# A nanobody against a helix-turn-helix transcriptional regulator

The target is a helix-turn-helix transcriptional regulator from Alcaligenaceae, possibly a single domain of the protein.

Target sequence: MNPLTDRELDCLSWAAIGKTSWEIGAILGIAERTANFHIHNACRKLQVHGRQAAITAALQAGWLTVEPAPEKTHPPHAADTRTQQRLQGPLPGHRAAAKA

Starting nanobody, numbered sequentially along the chain: EVQLVESGGGLVQPGGSLRLSCAASGGTFSTSTMGWFRQAPGKEREFVAAIDLRYGLTAYADSVKGRFTISADNSKNTAYLQMNSLKPEDTAVYYCAKISSDRPPDWGQGTLVTVSS

The two are predicted to dock like this:
């Protein structure tokens, strides 16, 4: 049972790829403070401190996916429909947080 | 300077399909976030869809999920909105936006979509 609303999941998904709350607001057509509110509510519902912890918890629970879409082809086809646990890749790839 | 030019709007019957295009010039396309918004007469502009071009993450308004698909072609600096199963309530001027971290969004001039018998 997923305790997060769709807006909370949207905000966490964009935060997971490095967007600030200001950017999330611009992207989703909501105020920055509203994006902050959704992330804060997600933290409370997941009983964690900080948005990175909320992102990690949601990924581990399988409620959030941040892996980029593959090209046009869908190579893994078969596994992506029935056994969903692979989508819950426990730890993110490291792509989003890399700093040059 | 960023310029966004939308195209592909028009008149279509309910149940029909249209594909909108947003050609971008200026600035960096491949690491930006592109969005589609719409404004019906007498209403505020509302979110429709967004795509992050670096990571491919997408988001959709509830009213269009399952019917609209946002995509992009980095080689053409163009974002797309495929609109299927169109309804009269989808009638609006559709705007493309480019969202950056350090400035207000850049907006196109809009393209009109009318869904009517």
């Amino acid at each position: 049972m997923n305790p997060l609303t769709d807006r909370e999941l949207d905000c966490l998904s964009w935060a997971a790829i490095g967007k600030t709350s200001w950017e999330i607001g611009a992207i989703l057509g909501i105020a920055e403070r509203t994006a902050n509110f959704h992330i804060h509510n997600a933290c409370r519902k997941l009983q964690v401190h900080g948005r990175q912890a909320a992102i990690t918890a949601a990924l581990q629970a399988g409620w959030l996916t941040v892996e980029p879409a593959p090209e046009k082809t869908h190579p893994p086809h078969a596994a992506d429909t029935r056994t969903q646990q692979r989508l819950q890749g426990p730890l993110p790839g490291h792509r989003a947080a890399a700093k040059a | 300077e960023v310029q966004l030019v939308e195209s592909g709007g028009g008149l279509v019957q309910p149940g029909g399909s249209l594909r909108l295009s947003c050609a971008a010039s200026g600035g960096t396309f491949s690491t930006s976030t592109m969005g589609w918004f719409r404004q019906a007469p007498g209403k505020e502009r509302e979110f429709v869809a967004a795509i992050d071009l670096r990571y491919g993450l997408t988001a959709y308004a509830d009213s269009v999920k399952g019917r609209f698909t946002i995509s992009a072609d980095n080689s053409k600096n163009t974002a797309y909105l495929q609109m299927n199963s169109l309804k009269p309530e989808d009638t609006a001027v559709y705007y493309c936006a480019k969202i950056s971290s350090d400035r207000p969004p850049d907006w196109g001039q809009g393209t009109l979509v009318t869904v009517s018998s």

All structures and binding effects described here are predictions from computer-modelled interfaces, and none has been measured.

## Contacts with the target's helices

With Ala50→Trp/Ile99→Arg/Ser100→Phe in place, the target is predicted to be engaged far worse than by the starting design. In the starting nanobody, Ala50 of CDR2 lies against the target's Trp14, Ile99 of CDR3 rests on the target's Ala26 and Ile27, and Ser100 grazes the target's Trp22 and Glu23. The mutant has no reliable binding pose, so its contacts cannot be compared. An indole may be too large for the space beside Trp14, and a charged arginine seems a poor partner for two nonpolar residues, but the replacements cannot be judged separately. The starting design remains the current lead.

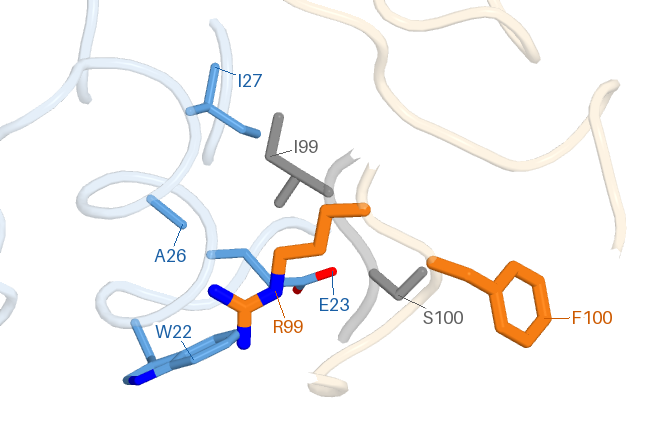
Ile99→Arg and Ser100→Phe are laid onto the earlier pose near the target's Trp22, Glu23, Ala26 and Ile27, with old side chains in gray, new ones in orange and target residues in blue. Here and below, any dashes link polar atoms that lie close in one sampled model; only those that persist from model to model count as bonds in the text.

The Leu53→Val/Asp102→Glu change seems to help predicted binding. Neither original residue holds a steady contact, and the new ones only brush the target, Val53 at Pro70 and Glu102 at Trp22. The larger differences come with a shift in pose. The binder's Ser101 trades side-chain packing for a backbone hydrogen bond to the target's Glu23, while its Arg103 and Pro105 settle against the target's Trp22. In the framework, Asp62 moves away from the like-charged Asp6 of the target, and Lys65 loses its salt bridge to that same residue. The gain may therefore come indirectly, from a better seating of CDR3. Both replacements enter the current lead.

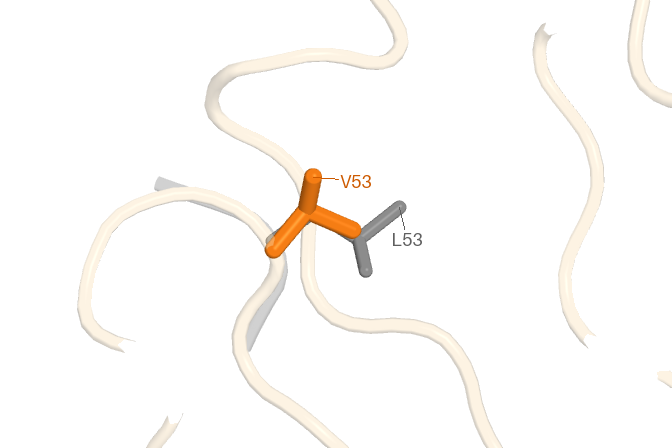
Leu53→Val is shown with no target residue close enough to be drawn.

## CDR2 and its surroundings

Under Thr31→Lys/Asp52→Asn/Gly56→Asn, the modelled interface becomes much weaker. The binder's Asp52 lies against the target's Trp14 and Ile17 and forms a salt bridge with its Lys19. Asn52 has nearly the same shape and keeps the packing, but it is uncharged, and the bridge disappears. Lys31 gives up the light touch that threonine had on Lys19, while Asn56 gains contact with the target's Ala69. As the pose shifts, the binder's Pro105 leaves the target's Trp22 and its Asp62 again approaches the target's Asp6. Loss of the charge pair is a plausible cause, although this mutant does not isolate it.

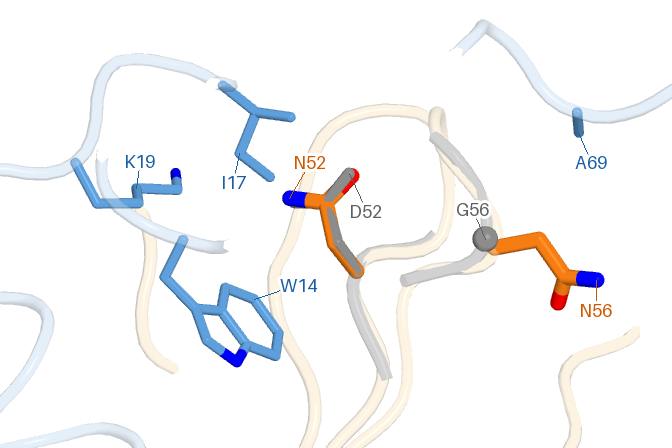
Asp52→Asn and Gly56→Asn are shown near the target's Trp14, Ile17, Lys19 and Ala69, with the old binder laid onto the new pose.

Asp52→Gln/Ser101→Tyr/Arg103→Ile renders the binder far less sticky toward the target in the prediction. No dependable pose emerges. Glutamine removes the charge that paired with the target's Lys19, tyrosine adds a large ring where the binder's backbone bonds to the target's Glu23, and isoleucine shortens the side chain that lay along the target's Trp22. Any of these could contribute, and none is kept.

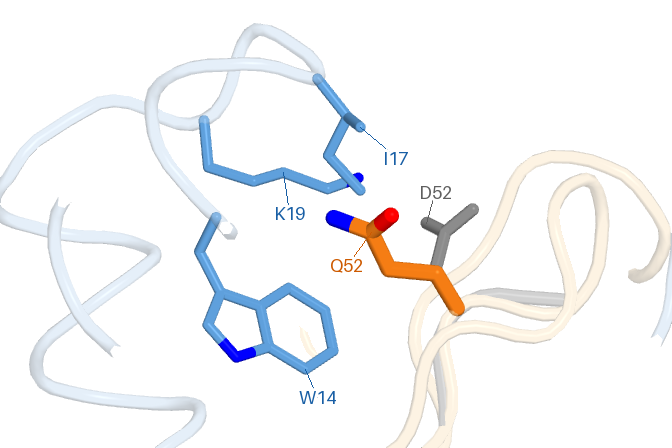
Asp52→Gln is laid onto the earlier pose beside the target's Trp14, Ile17 and Lys19.

Where Ala50→Phe/Ser101→Asn is made, the binder's computed affinity falls steeply. Again the complex cannot be modelled with confidence. Both mutants with an aromatic ring at binder position 50 fare badly, which suggests that the target's Trp14 leaves room for little more than alanine's methyl group. That remains an inference, since Asn101 could also disturb the backbone's approach to the target's Glu23.

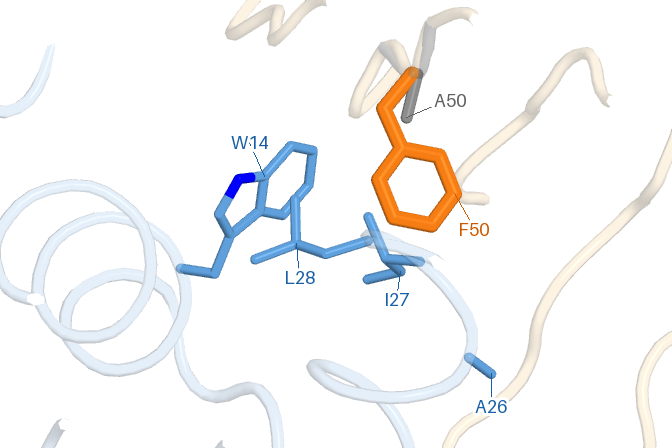
Ala50→Phe is laid onto the earlier pose among the target's Trp14, Ala26, Ile27 and Leu28.

With Asp52→Glu alone in place, the target is expected to be engaged far worse than by the current lead. The replacement preserves the negative charge and adds just one methylene group, yet it yields no trustworthy pose, leaving no new contacts to explain the result. In this loop, the longer side chain may be unable to reach the target's Lys19 while also fitting against its Trp14 and Ile17. Matching the charge is evidently not enough, and the lead keeps Asp52.

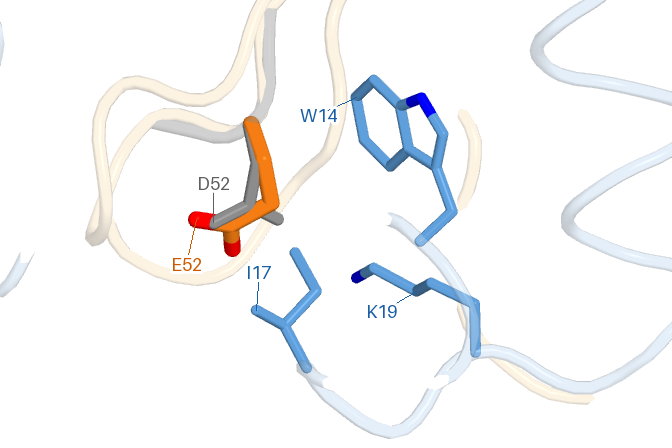
Asp52→Glu is laid onto the earlier pose next to the target's Trp14, Ile17 and Lys19.

The Leu57→Ile change seems to hurt modelled binding severely. The binder's Leu57 spans the target's Ser13, Trp14 and Ile17, whereas isoleucine reaches only Trp14 and Ile17. The pose shifts, and CDR3 loses both the Ser101 hydrogen bond and the Pro105 contact. Framework contacts appear, Phe37 with the target's Gly29 and Lys65 with its Asp6, though the binder's Asp62 also nears that acid. Leucine and isoleucine have the same size and similar hydrophobicity, so shape is the likely issue: a branch next to the backbone appears to fit this helical surface poorly. Leu57 stays.

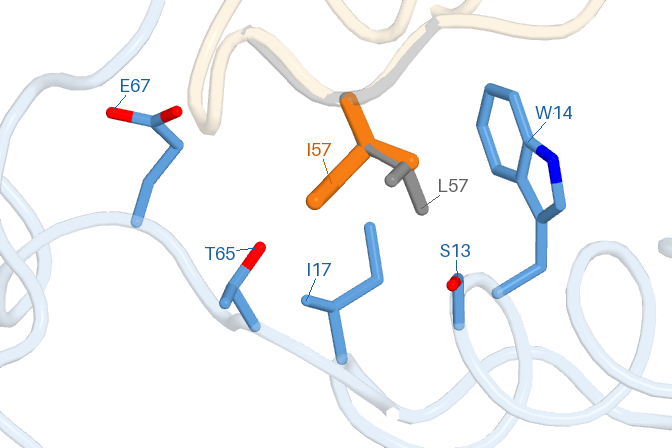
Leu57→Ile is shown near the target's Ser13, Trp14, Ile17, Thr65 and Glu67, with the old binder laid onto the new pose.

## CDR1 and the neighboring loops

Under Thr33→Val/Ser100→Tyr, the predicted interface becomes neither appreciably stronger nor weaker. Thr33 of CDR1 sits against the target's Trp14 and Ile27 and hydrogen-bonds to its Lys19. Valine, nearly identical in shape, retains the nonpolar contacts but cannot make the bond. Tyr100, like the serine before it, only skims the target's Trp22 and Glu23. In the shifted pose, the binder's Ser101 exchanges its hydrogen bond for packing, and Arg103 and Pro105 leave Trp22. Unless the replacements offset each other, the hydroxyl at position 33 appears dispensable. Neither is adopted.

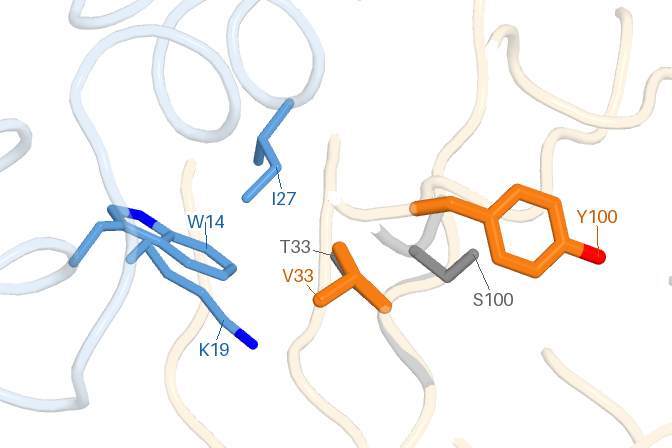
Thr33→Val and Ser100→Tyr are shown with the target's Trp14, Lys19 and Ile27, the old binder being laid onto the new pose.

Arg54→Gly leaves the binder about as sticky toward the target as before, according to the model. The arginine has only a glancing contact with the target's Pro70, and glycine has an equally faint one with its Ala69, so the long side chain probably contributes little. The pose moves, and the binder's Ser101 hydrogen bond and its Arg103 and Pro105 contacts are lost without evident cost. Those CDR3 contacts are apparently not essential. The current lead is unchanged.

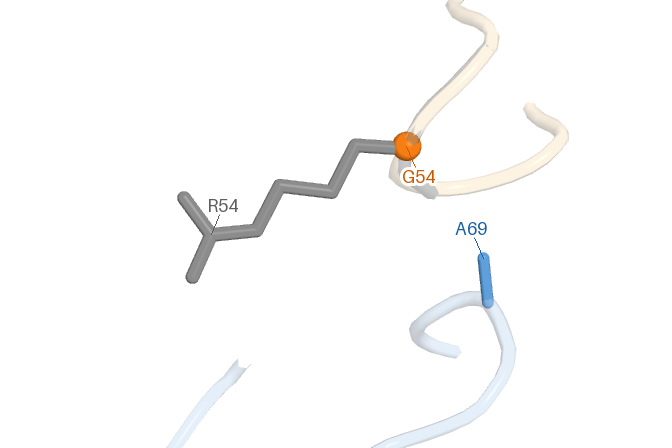
Arg54→Gly is shown beside the target's Ala69, with the old binder laid onto the new pose.

Where Ser101→Asp/Pro104→Met is made, predicted affinity drops sharply. The backbone hydrogen bond from binder residue 101 to the target's Glu23 gives way to a marginal contact as the pose shifts. Met104, like proline, hardly reaches the target's Trp22. Placing one carboxylate near another may be repulsive, and removing proline may loosen CDR3, but the two effects cannot be separated here. Both replacements are dropped.

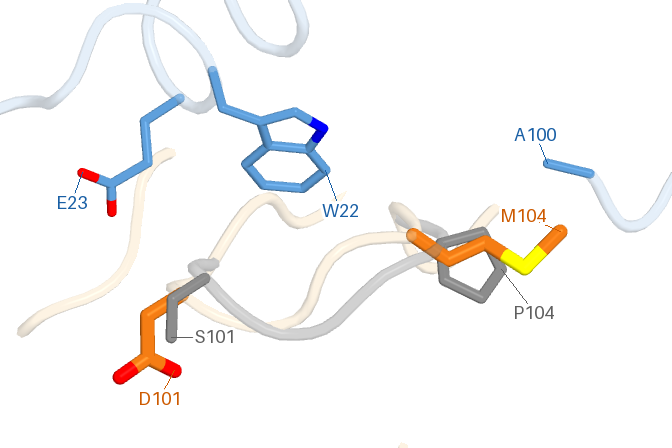
Ser101→Asp and Pro104→Met are shown with the target's Trp22, Glu23 and Ala100, the old binder being laid onto the new pose.

With Asp52→Glu/Arg54→Gly/Gly56→Arg in place, the target is predicted to be engaged better than by the current lead. Glu52 keeps the packing against the target's Trp14 and Ile17 and the salt bridge to its Lys19, and adds a hydrogen bond to Trp14. The tip of CDR2, which previously just brushed the target's 66–70 loop, now pairs with it backbone to backbone, Gly54 with the target's Ala69 and Arg56 with its Glu67. Arg56 also lies against the target's Pro70, and the binder's Tyr55 reaches the target's Val66. The shifted pose does cost the Arg103 and Pro105 contacts and brings the binder's Asp62 near the target's Asp6.

On its own, Glu52 is strongly unfavorable in the predictions and Gly54 is neutral. Moving the glycine from position 56 to 54 may let CDR2 take a shape that both accommodates glutamate and meets the target's backbone, although Arg56 is never tested alone. The lesson is that a replacement's value can depend on its neighbors. All three join the current lead.

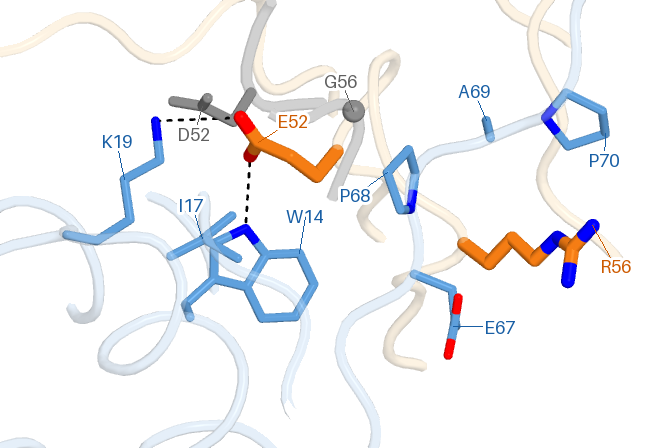
Asp52→Glu and Gly56→Arg are shown with the target's Trp14, Ile17, Lys19 and Glu67 through Pro70.

The Gly54→Val/Ile99→Trp/Glu102→Ile change seems to hurt computed binding. Val54 loses the backbone bond to the target's Ala69. Trp99 covers the same target residues as isoleucine, Ala26 and Ile27, and Ile102 makes only faint contact with the target's Trp22 and Glu23, where glutamate had no steady partner in this lead. The pose shifts, breaking the binder's Arg56 bond to the target's Glu67 and the links from Thr33 and Glu52 to the target's Lys19. Valine may deny CDR2 a conformation open to glycine, or the bulkier Trp99 may displace the binder. The mutant is set aside.

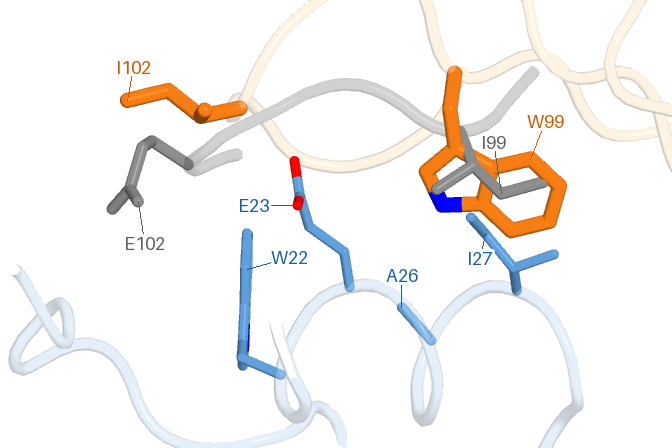
Ile99→Trp and Glu102→Ile are shown near the target's Trp22, Glu23, Ala26 and Ile27, with the old binder laid onto the new pose.

Under Ala59→Trp/Arg103→Asp, the interface is expected to become much weaker. The mutant finds no convincing pose. The binder's Ala59 fits closely against the target's Asp10 and Trp14, while Arg103 by now only grazes the target's Trp22. Crowding by the new indole is thus the likelier explanation, echoing position 50, though the charge reversal at 103 may also matter.

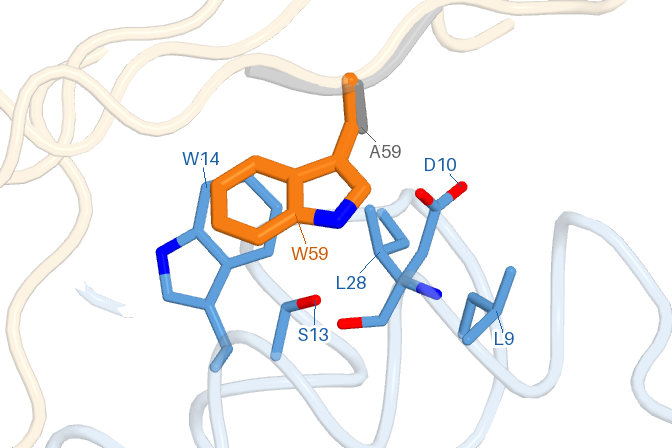
Ala59→Trp is laid onto the earlier pose among the target's Leu9, Asp10, Ser13, Trp14 and Leu28.

Thr33→Ile renders the binder much less sticky toward the target in the model. Isoleucine still contacts the target's Trp14 and Ile27, but presses against its Lys19 where threonine offered a hydrogen bond. The pose shifts, and the binder loses its Glu52 salt bridge along with the backbone bonds from Gly54 and Arg56. Since valine is tolerated here in an earlier mutant, albeit with a different CDR2 and a second replacement, the extra bulk is a more likely cause than the missing hydroxyl. Thr33 is retained.

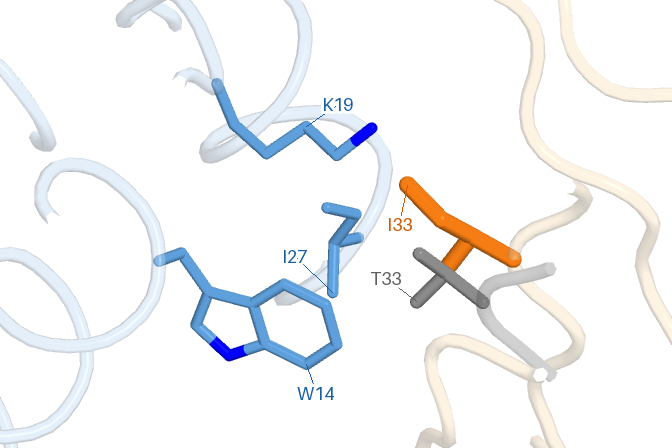
Thr33→Ile is shown beside the target's Trp14, Lys19 and Ile27.

## CDR3 and the rim of the interface

Where Ser100→Ala is made, the binder's predicted affinity is essentially preserved. Both side chains merely skim the target's Trp22 and Glu23, and no other contact changes. Together with the tolerated tyrosine, this suggests that the side chain at binder position 100 does little for recognition. The current lead keeps serine.

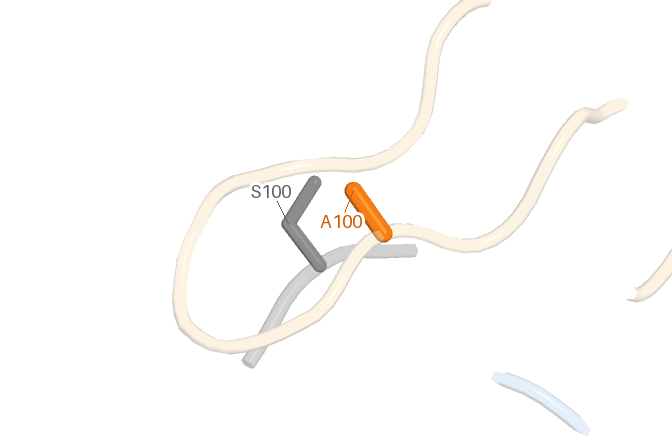
Ser100→Ala is shown with no target residue near enough to be drawn.

With Ser101→Gly in place, the modelled binder engages the target better than the current lead does. In that lead, Ser101 rests against the target's Glu23 without the earlier backbone hydrogen bond. Glycine restores the bond, and the neighboring Glu102 now hydrogen-bonds to the target's Thr20 and lies against both Thr20 and Trp22. Removing the side chain probably gives the backbone the room or flexibility to approach more closely. This fits the poor predictions for mutants with tyrosine, asparagine or aspartate at 101, although each carries other replacements. Gly101 is carried forward.

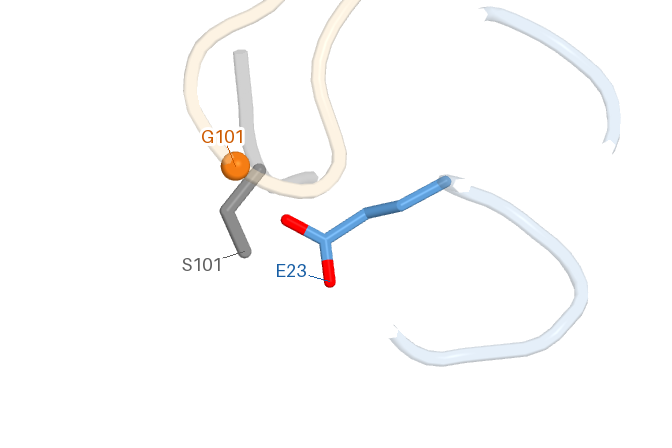
Ser101→Gly is shown next to the target's Glu23.

The Thr58→Phe/Pro104→Met change seems to hurt predicted binding. Binder residue 58 stays at the fringe of the target's Asp10 and Trp14, and residue 104 at the fringe of its Trp22, so the larger hydrophobic side chains gain no firm contact. The pose shifts, but the contacts do not explain the loss. Both mutants containing Met104 fare worse, which hints that proline helps shape CDR3 without proving it. Neither replacement is kept.

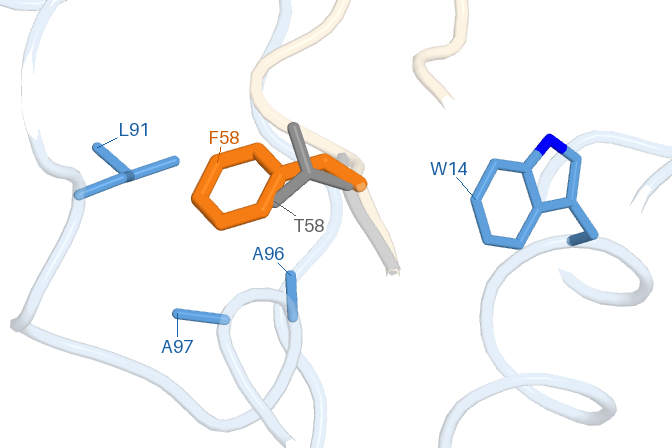
Thr58→Phe is shown with the target's Trp14, Leu91, Ala96 and Ala97, the old binder being laid onto the new pose.

## What the target wants from a binder

The best design overall carries Asp52→Glu/Leu53→Val/Arg54→Gly/Gly56→Arg/Ser101→Gly/Asp102→Glu. It is predicted to bind far better than the starting nanobody, and its interface is modelled with confidence.

Final sequence: EVQLVESGGGLVQPGGSLRLSCAASGGTFSTSTMGWFRQAPGKEREFVAAIEVGYRLTAYADSVKGRFTISADNSKNTAYLQMNSLKPEDTAVYYCAKISGERPPDWGQGTLVTVSS

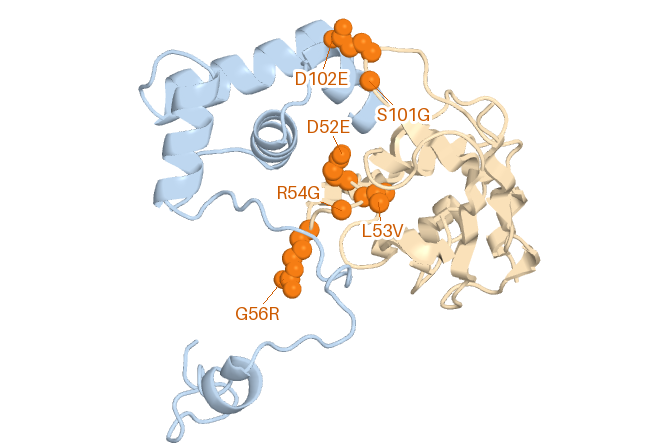
The whole final complex is shown with the target in pale blue, the binder in pale orange and the side chains that differ from the start as orange spheres.

The predictions favor a close fit around the target's Trp14, Ile17 and Ile27, supplied by a threonine-sized residue at binder position 33, alanines at 50 and 59, and leucine at 57. The binder's Ile99 extends this nonpolar surface over the target's Ala26 and Ile27, and framework Phe37 and Phe47 meet the target's Gly29 and Leu28.

They also favor an acidic residue at binder position 52 to pair with the target's Lys19, with glutamate preferred only in the company of Gly54 and Arg56. That CDR2 bonds to the backbone of the target's Glu67 and Ala69, and in the final model Arg56 adds a salt bridge to Glu67. In CDR3, the preferred arrangement is glycine at 101, bonding through its backbone to the target's Glu23, followed by a glutamate that reaches the target's Thr20 and Trp22. Position 100 appears permissive.

The clearest things to avoid, as modelled, are isoleucine at binder positions 33 or 57 and glutamate at 52 in the original loop. Mutants with several replacements also argue, less directly, against aromatic rings at 50 or 59, an uncharged residue at 52, larger side chains at 101 and the loss of Pro104. Overall, the predictions favor snug side chains and well-placed backbone hydrogen bonds over added hydrophobic bulk.